Interviewer: What is the target?

Designer: A four-helix bundle copper-binding protein from Gemmata obscuriglobus, or possibly one domain of it. The site is a mostly helical patch of alanines and leucines, bordered by polar and charged side chains.

Interviewer: The target sequence is: MGQPKGTRHDAAFESCAKACNDCEQVCTSCATHCADLLAQGQKDHQKTLATCRDCATTCAAAARIVAAKGPFADLICTACADACKRCGDACDQFKDDPMMKQCADECRRCEKVCRDMPARTGAKGK

The starting binder, a 94-residue minibinder, is: GLEARLEAAMEEILAFARGEAPLTAAQVQAYYDAIQAIIWSPRYSREQLQRVIDEFRRLADEQLSRVDPDSKRAKIARDILEFGFELVEEHLRQ

A model of the two together, with the target as the first chain:
Amino acid sequence: MGQPKGTRHDAAFESCAKACNDCEQVCTSCATHCADLLAQGQKDHQKTLATCRDCATTCAAAARIVAAKGPFADLICTACADACKRCGDACDQFKDDPMMKQCADECRRCEKVCRDMPARTGAKGK
Amino acid sequence: GLEARLEAAMEEILAFARGEAPLTAAQVQAYYDAIQAIIWSPRYSREQLQRVIDEFRRLADEQLSRVDPDSKRAKIARDILEFGFELVEEHLRQ
């Protein structure tokens, strides 16, 4: 179960898995924040709640597969990048809310890291 | 089962609408979790899923009709419940 030889490739996987874990945690906190706002009558956050929850779930799956160097790392990272873009866009609607701004910033960072992963997995584009 | 879970989660939101309890973030998320569990369950045909959600919408409407329609709590509960029902219907349009 050892790491592959030539471990600089491994550092990229480890960095991406960490980014996905961090984004999962922030999106989970943001979803809870949206649910609190809904319970207080701020109904504009309903779609953002759903988006943050799905983004967090996708990021959790990505973190696991990437950490394991699983055969689906390129697929899940593409999905995670797309999820993070949508979640970041949803949170940007509420930039004056510090929690929403934090979530958007984290989503943008995770999106970029995940978008870069297929090239690092050795996938040849097809 | 899954319908009992959704009914229980809806009751917490309806209790809030009636002024009997506060509404927490966990209760809101439990309701959407219960909705998602029904959407993705392999036990429901599309027709069965539509019938289930029609019945729960009817129950919610009936219970909310007993609350002051101008109530802020009733409006909040209605918005939360209806968004969940809309998630099911969006799934069914796929």
């Amino acid at each position: 179960m050892g790491q592959p030889k030539g471990t600089r490739h491994d550092a990229a996987f480890e960095s991406c898995a960490k980014a996905c874990n961090d984004c999962e945690q922030v999106c989970t906190s943001c979803a809870t924040h949206c649910a609190d706002l809904l319970a207080q009558g701020q109904k504009d956050h309903q779609k953002t709640l759903a988006t943050c929850r799905d983004c967090a779930t996708t990021c959790a799956a990505a973190a696991r597969i990437v950490a394991a160097k699983g055969p689906f790392a390129d697929l899940i990272c593409t999905a995670c990048a797309d999820a993070c873009k949508r979640c970041g866009d949803a949170c940007d609607q509420f930039k004056d809310d510090p929690m929403m701004k934090q979530c958007a910033d984290e989503c943008r960072r995770c999106e970029k890291v995940c978008r870069d992963m297929p090239a690092r997995t050795g996938a040849k584009g097809k | 089962g899954l319908e009992a879970r959704l009914e229980a989660a809806m009751e917490e939101i309806l209790a809030f609408a009636r002024g009997e309890a506060p509404l927490t973030a966990a209760q809101v998320q439990a309701y959407y979790d219960a909705i998602q569990a029904i959407i993705w369950s392999p036990r429901y045909s599309r027709e069965q899923l539509q019938r289930v959600i029609d019945e729960f919408r009817r129950l919610a409407d009936e219970q909310l009709s007993r609350v002051d329609p101008d109530s802020k709590r009733a409006k909040i509960a209605r918005d939360i419940l209806e968004f969940g029902f809309e998630l099911v219907e969006e799934h069914l349009r796929q």

How do they meet?

Designer: All structures and binding effects here are computed, and none is measured. The binder's helix 2 lies against the target's Ala35, Asp36, Leu49 and Arg53, and its helix 4 against Ala39, Gly41, Lys43 and Gln46. The best design so far is our reference, and each round builds on it.

Interviewer: Does the binder attach better after A25E+D33Y?

Designer: No, it is predicted to attach far less well, with no reliable pose. In the reference, binder Ala25 rests on target Ala35 and Asp36, and binder Asp33 forms a salt bridge with target Arg53. Glutamate would bring like charges together and tyrosine cannot keep the bridge, so either change could be responsible.

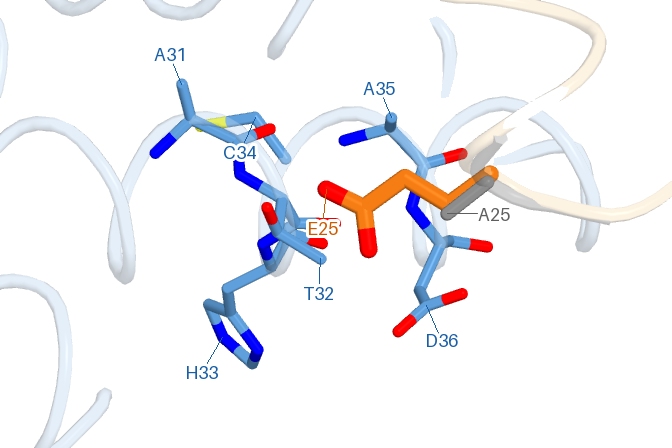
A25E overlaid on the reference pose near target Ala35 and Asp36, with the old side chain gray, the new one orange and target residues blue. Only one of the repeated predictions is pictured each time, with dashes for its possible hydrogen bonds; some don't hold up in repeat predictions, and the text doesn't count them.

Interviewer: My colleague thinks Y32F+I76E binds more poorly than the reference. Is that true?

Designer: Yes, far more poorly in the prediction, which finds no convincing complex. Binder Tyr32 touches target Leu49, and binder Ile76 covers target Ala39 and Gly41. Phenylalanine removes only a hydroxyl, while glutamate puts charge on a nonpolar contact. I suspect the latter, but they are not separated.

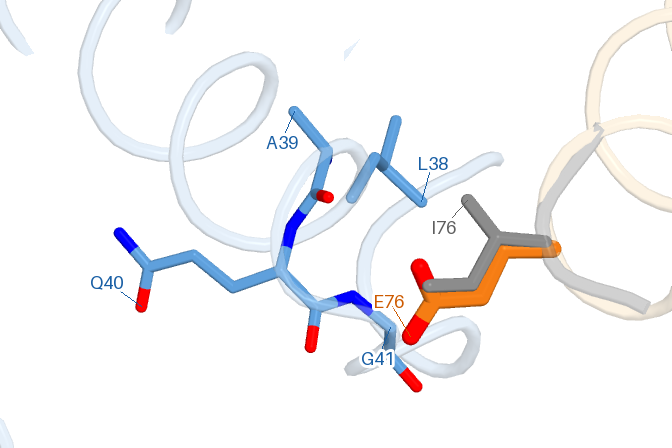
I76E overlaid on the reference pose beside target Ala39 and Gly41.

Interviewer: Is A25V+Q29I expected to increase affinity?

Designer: No, a large decrease is expected, and the placement becomes uncertain. Binder Ala25 and Gln29 both lean on target Ala35. The replacements branch near the backbone, which may crowd closely fitted helices, and isoleucine gives up glutamine's polar tip.

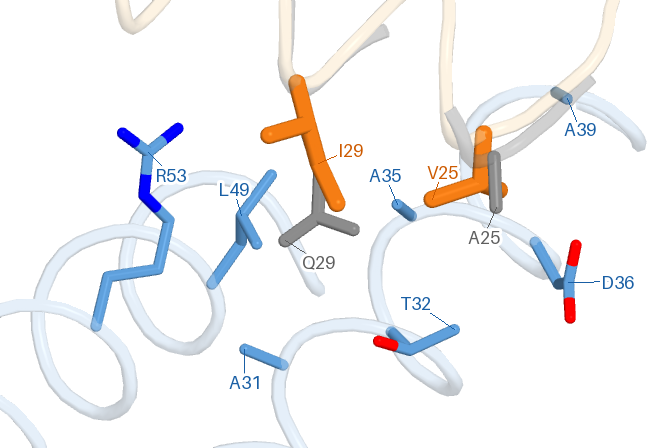
A25V+Q29I overlaid on the reference pose near target Thr32, Ala35 and Asp36.

Interviewer: Does A25V+Y32A improve or worsen binding?

Designer: It greatly worsens predicted binding, leaving no dependable pose. Valine adds bulk against target Ala35 and Asp36, while alanine removes the ring that meets target Leu49. Crowding, lost packing or both could explain it.

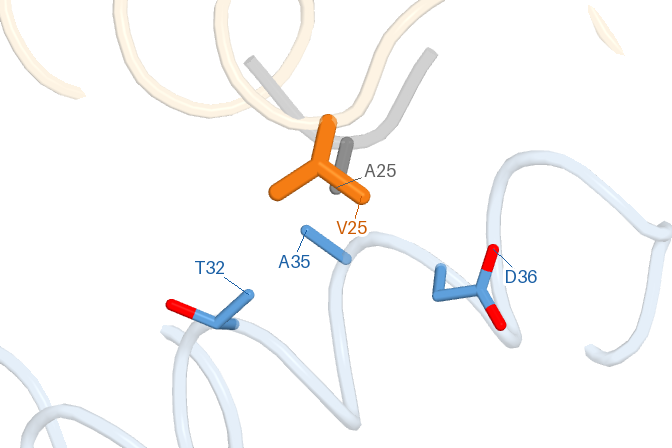
A25V with target Thr32, Ala35 and Asp36.

Interviewer: Is attachment better after I80S?

Designer: Yes, it is predicted to be better, and this becomes the reference. Binder Ile80 only grazes target Leu38 and Gln46, and serine just brushes Leu38. The gains are on helix 2, where Val28 reaches target Ala39, Gln29 hydrogen-bonds to target Arg53, and Tyr32 meets target Ala50. Perhaps removing an awkwardly shaped side chain lets the binder settle.

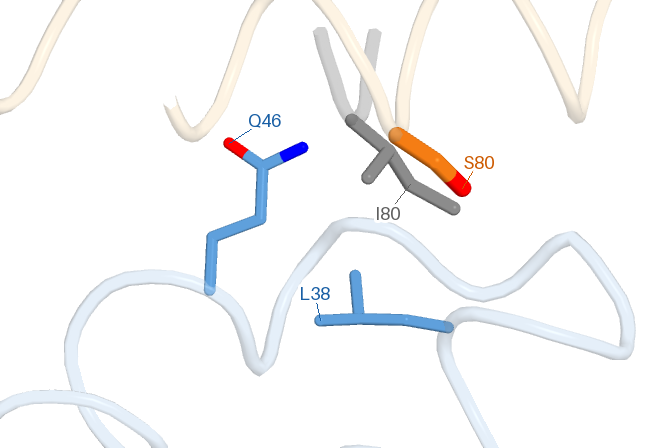
I80S with target Leu38 and Gln46.

Interviewer: Does F83A bind more poorly, as my colleague suspects?

Designer: Yes, much more poorly according to the model, which cannot place it reliably. The binder's Phe83 ring spans target Gln46, Leu49 and Ala50. A methyl group cannot cover that surface, so the change probably leaves a gap in the interface.

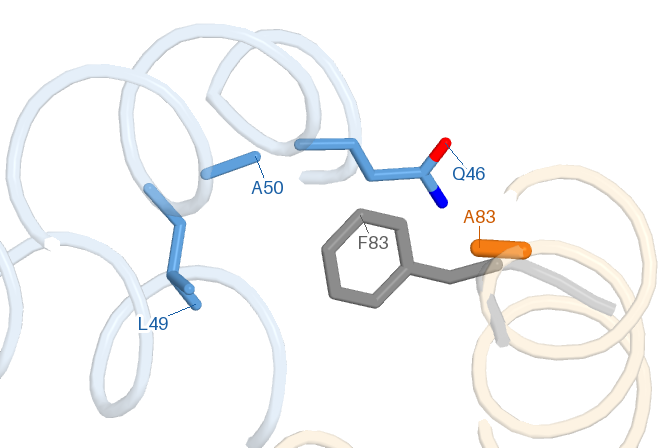
F83A overlaid on the reference pose near target Gln46, Leu49 and Ala50.

Interviewer: Should we expect higher affinity from D79R?

Designer: No, a steep drop is expected, with no trustworthy arrangement. Binder Asp79 lies against target Lys43, a natural neighbour for an acid. Arginine is longer and positive, so repulsion or crowding is a likely cause.

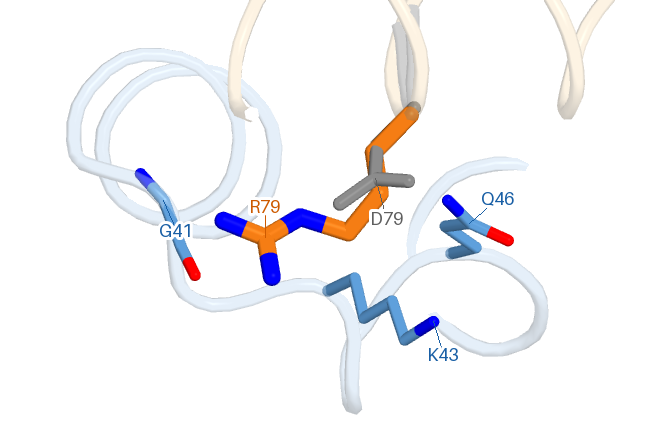
D79R overlaid on the reference pose near target Gly41, Lys43 and Gln46.

Interviewer: Does V28A help or hurt binding?

Designer: It hurts predicted binding badly, and no clear pose remains. Binder Val28 nestles against target Ala35 and Ala39. Such short target side chains probably need the binder to fill the space, and alanine falls short.

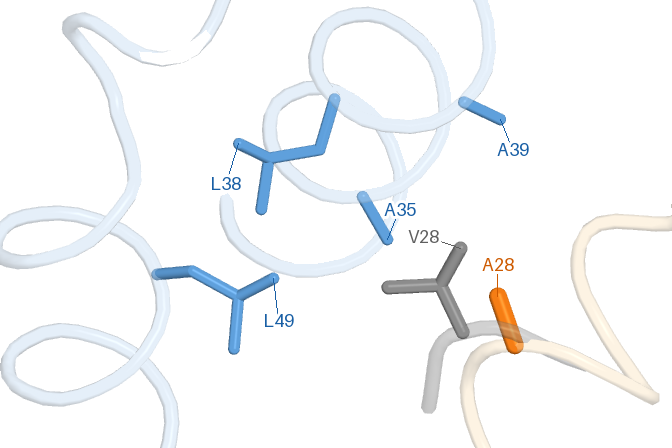
V28A overlaid on the reference pose near target Ala35, Leu38 and Ala39.

Interviewer: With D33L, does the binder attach better?

Designer: No, modelled attachment is far weaker and the pose is uncertain. Leucine is close to aspartate in size and shape but cannot form its salt bridge with target Arg53. As this change comes alone, it suggests that the charge pairing matters.

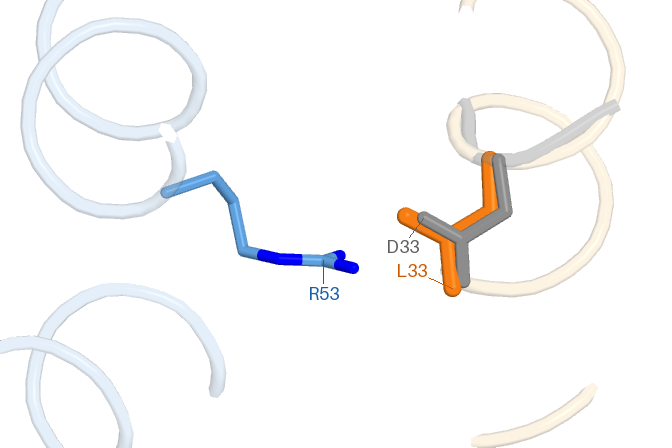
D33L overlaid on the reference pose beside target Arg53.

Interviewer: My colleague expects L87F to bind more poorly. What is your opinion?

Designer: The prediction agrees, by a wide margin. Binder Leu87 skims target Ala50, whereas phenylalanine makes no lasting target contact. Binder Gln36 gains a hydrogen bond to target Arg53, but Gln29 loses its bond to target Thr32, and Tyr32 leaves target Ala50 and Arg53. The ring may be disturbing how helix 2 sits.

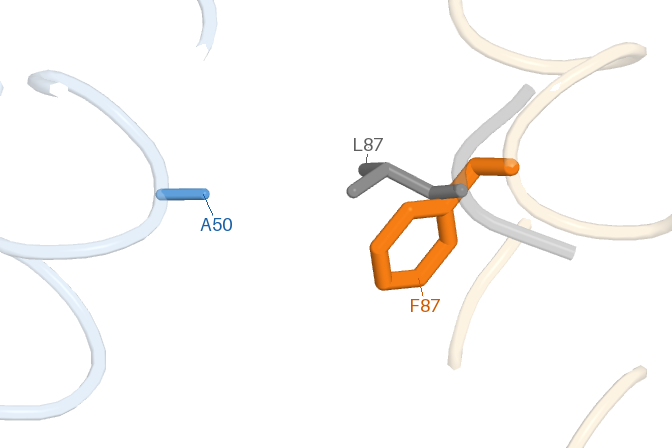
L87F with target Ala50.

Interviewer: Is F83W+E90D expected to raise affinity?

Designer: Yes, an increase is expected, and both changes enter the reference. Tryptophan keeps phenylalanine's contacts with target Gln46 and Leu49, and trades Ala50 for Leu38, which binder Val28 now reaches too. Binder Tyr32 loses a hydrogen bond to target Asp54, and Ile76 slips off target Ala39. Position 90 has no steady target contact either way, so the broader ring is the likelier cause, though it is not tested alone.

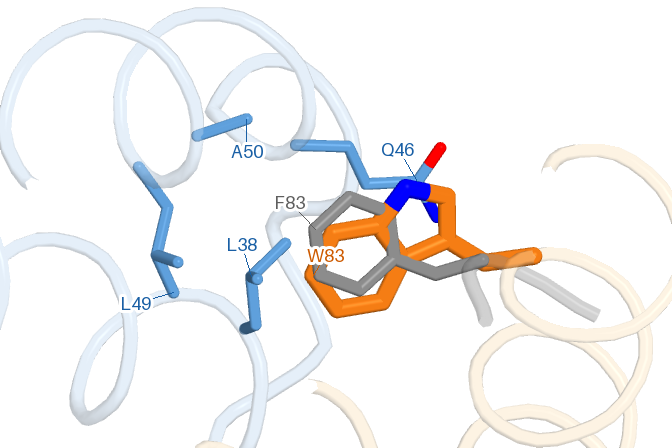
F83W with target Leu38, Gln46, Leu49 and Ala50.

Interviewer: Is binding improved or worsened by Q29E+D79S?

Designer: Worsened, in the prediction. Binder Glu29 keeps glutamine's contact with target Ala35, hydrogen-bonds to Thr32, and replaces the hydrogen bond to Arg53 with a salt bridge. However, binder Asp79 has a salt bridge with target Lys43 in this reference, and serine only brushes Lys43 and Gln46. That loss may outweigh any gain, although glutamate could carry its own cost.

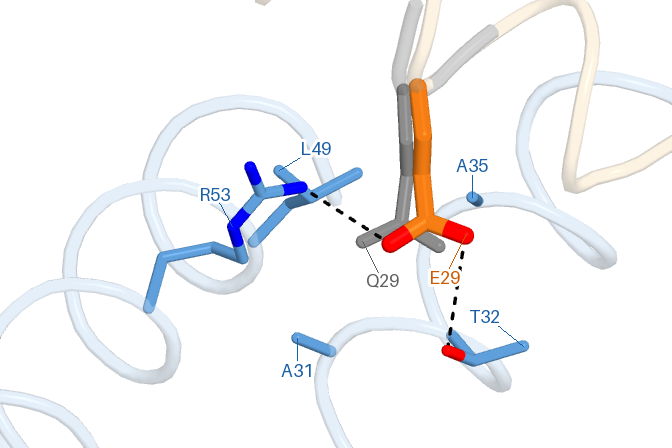
Q29E with target Thr32, Ala35 and Arg53.

Interviewer: Does F16N+A25L make the binder attach better?

Designer: No, it is predicted to attach far less well, without a credible pose. Binder Phe16, on helix 1, hardly reaches target Ala39, but a polar replacement might loosen the binder's own packing. Leucine may also be too big for Ala25's place against target Ala35 and Asp36.

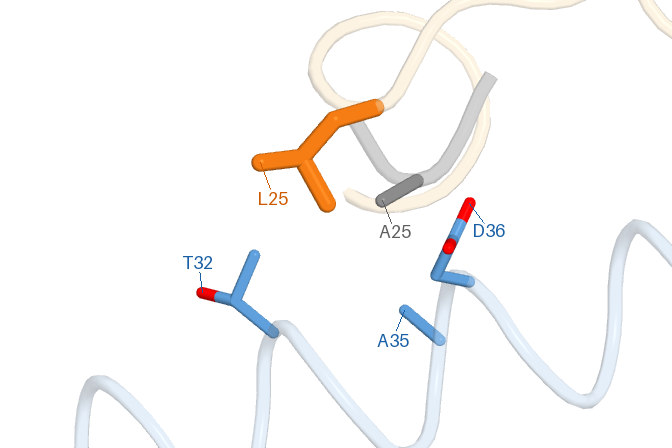
A25L overlaid on the reference pose near target Thr32, Ala35 and Asp36.

Interviewer: Is my colleague correct that L23Y+W83R binds more poorly?

Designer: Yes, computed binding is far poorer and the placement is unresolved. Binder Leu23 touches target Ala39 from a loop, where tyrosine may not fit. Arginine replaces the ring covering target Leu38, Gln46 and Leu49 with a flexible, charged chain. That looks costly, but the blame cannot be divided.

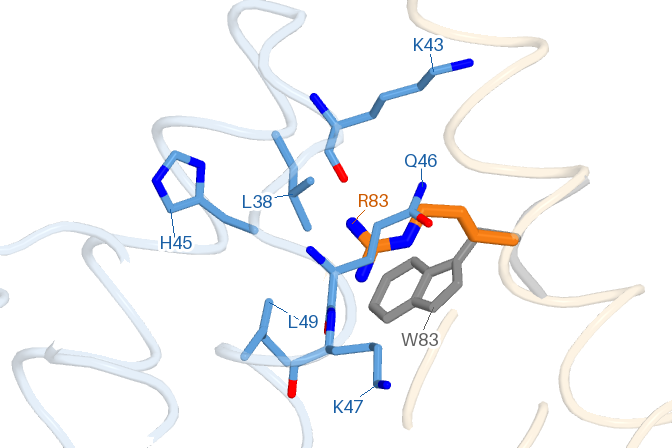
W83R overlaid on the reference pose near target Leu38, Lys43, Gln46 and Leu49.

Interviewer: Is an affinity increase expected from Y32I+I76Y?

Designer: No, a large decrease is expected, with no settled pose. Binder Tyr32 lies across target Leu49, Ala50 and Arg53, a span isoleucine probably cannot match. Binder Ile76 sits against target Gly41, where a ring might crowd the loop's backbone. Either could matter.

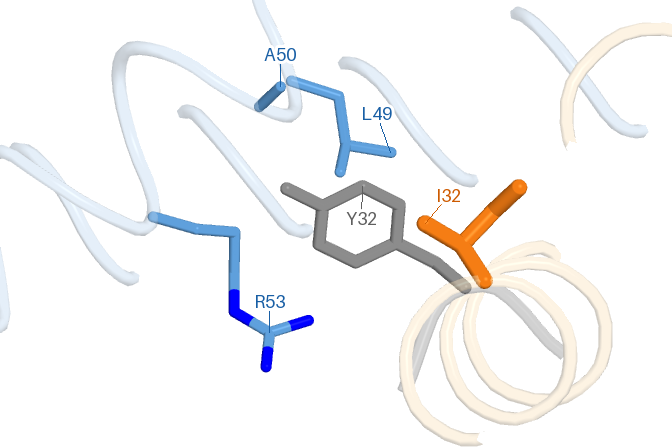
Y32I overlaid on the reference pose near target Leu49, Ala50 and Arg53.

Interviewer: Does S80L improve or worsen binding?

Designer: It improves predicted binding and is carried forward. Binder Ser80 has no stable target contact in this reference, while leucine packs against target Leu38, and binder Ile76 gains target Gln40. Leucine branches farther from the backbone than the original isoleucine, so it may fit where that residue does not. Trp83 is now nearby, though, so the two are not directly compared.

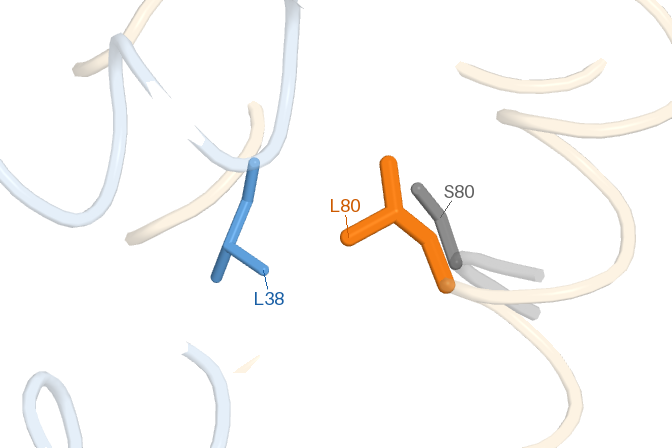
S80L with target Leu38.

Interviewer: Is the binder better attached after V52I+L59F?

Designer: No, predicted attachment is about as before, and the reference stays. Both positions are on the binder's helix 3, with no lasting target contact before or after. These larger nonpolar side chains seem to be tolerated without adding anything.

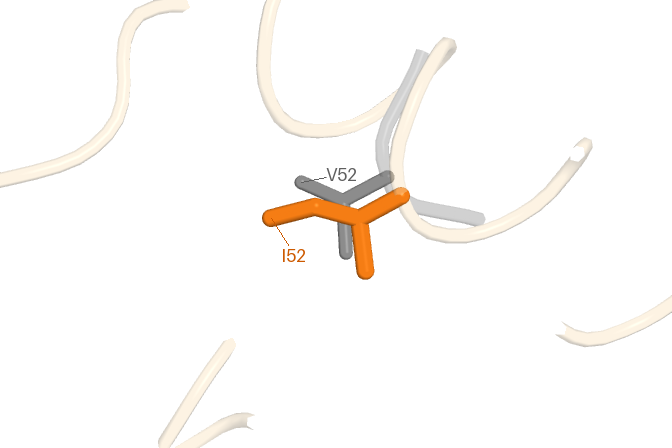
V52I, with no target residue close enough to be drawn.

Interviewer: My colleague thinks W83Q binds more poorly. Do you agree?

Designer: Yes, the predicted loss is large. Tryptophan presses on target Leu38, Gln46 and Leu49, but glutamine only grazes Leu38, Lys43 and Gln46. Binder Tyr32 shifts from target Leu49 and Ala50 to Gln46, and binder Gln29 gains packing against target Arg53 but loses its hydrogen bond to Thr32. The ring apparently both covers the leucines and helps hold helix 2 in position.

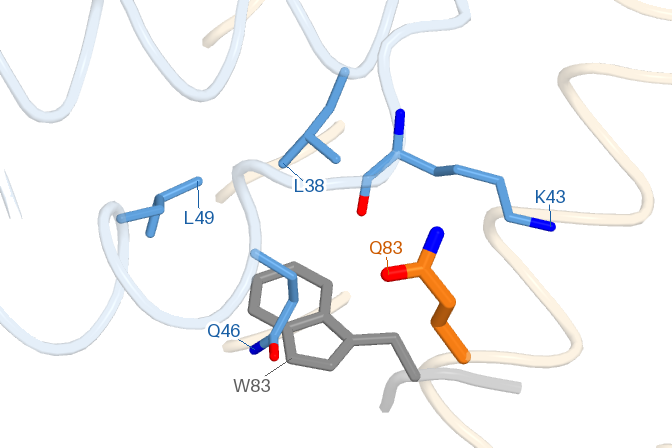
W83Q with target Leu38, Lys43, Gln46 and Leu49.

Interviewer: Is E82D expected to increase affinity?

Designer: No, essentially no change is expected, so it is not kept. Binder position 82 is on helix 4, but neither acid makes steady contact with the target. Shortening it while keeping its charge seems to matter little.

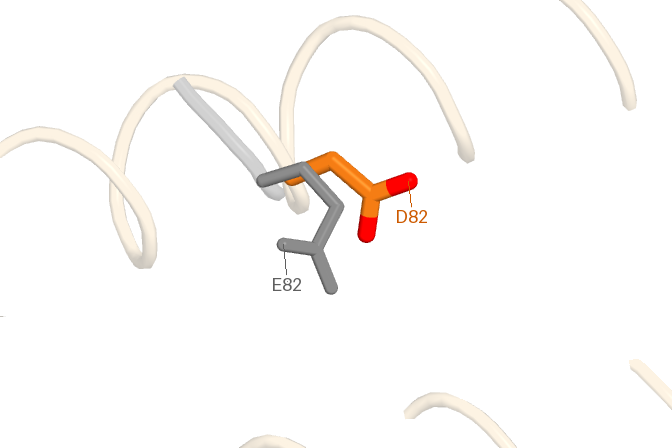
E82D, with no target residue near enough to be drawn.

Interviewer: Which design is best overall?

Designer: The one carrying I80L+F83W+E90D relative to the start. It is predicted to bind far better than the starting binder, with a confidently modelled interface.

Its sequence is: GLEARLEAAMEEILAFARGEAPLTAAQVQAYYDAIQAIIWSPRYSREQLQRVIDEFRRLADEQLSRVDPDSKRAKIARDLLEWGFELVEDHLRQ

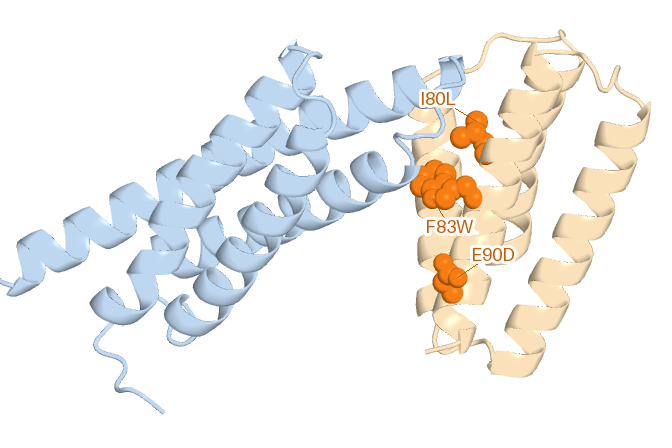
The whole final complex, with the target pale blue, the binder pale orange and side chains that differ from the start as orange spheres.

Interviewer: What does this target want from a binder?

Designer: The predictions favor a well-filled nonpolar centre. Binder position 83 needs a large aromatic ring over target Leu38, Gln46 and Leu49, with tryptophan in the best design. Leucine at 80 adds packing against Leu38, and valine at 28 fills the space by target Ala35, Leu38 and Ala39.

At the edges, they favor acids, with binder Asp33 facing target Arg53 and binder Asp79 facing target Lys43. The best design also keeps Gln29, hydrogen-bonded to target Thr32 and Arg53, along with Leu23, a small Ala25, an aromatic Tyr32 and a nonpolar Ile76. Those positions change only in paired rounds, so their individual needs are less certain.

The predictions argue against shrinking 28 or 83, making 83 polar, removing the charge at 33, reversing it at 79, or putting phenylalanine at 87. Conservative changes away from the contact surface, at 52, 59 and 82, offer no predicted gain.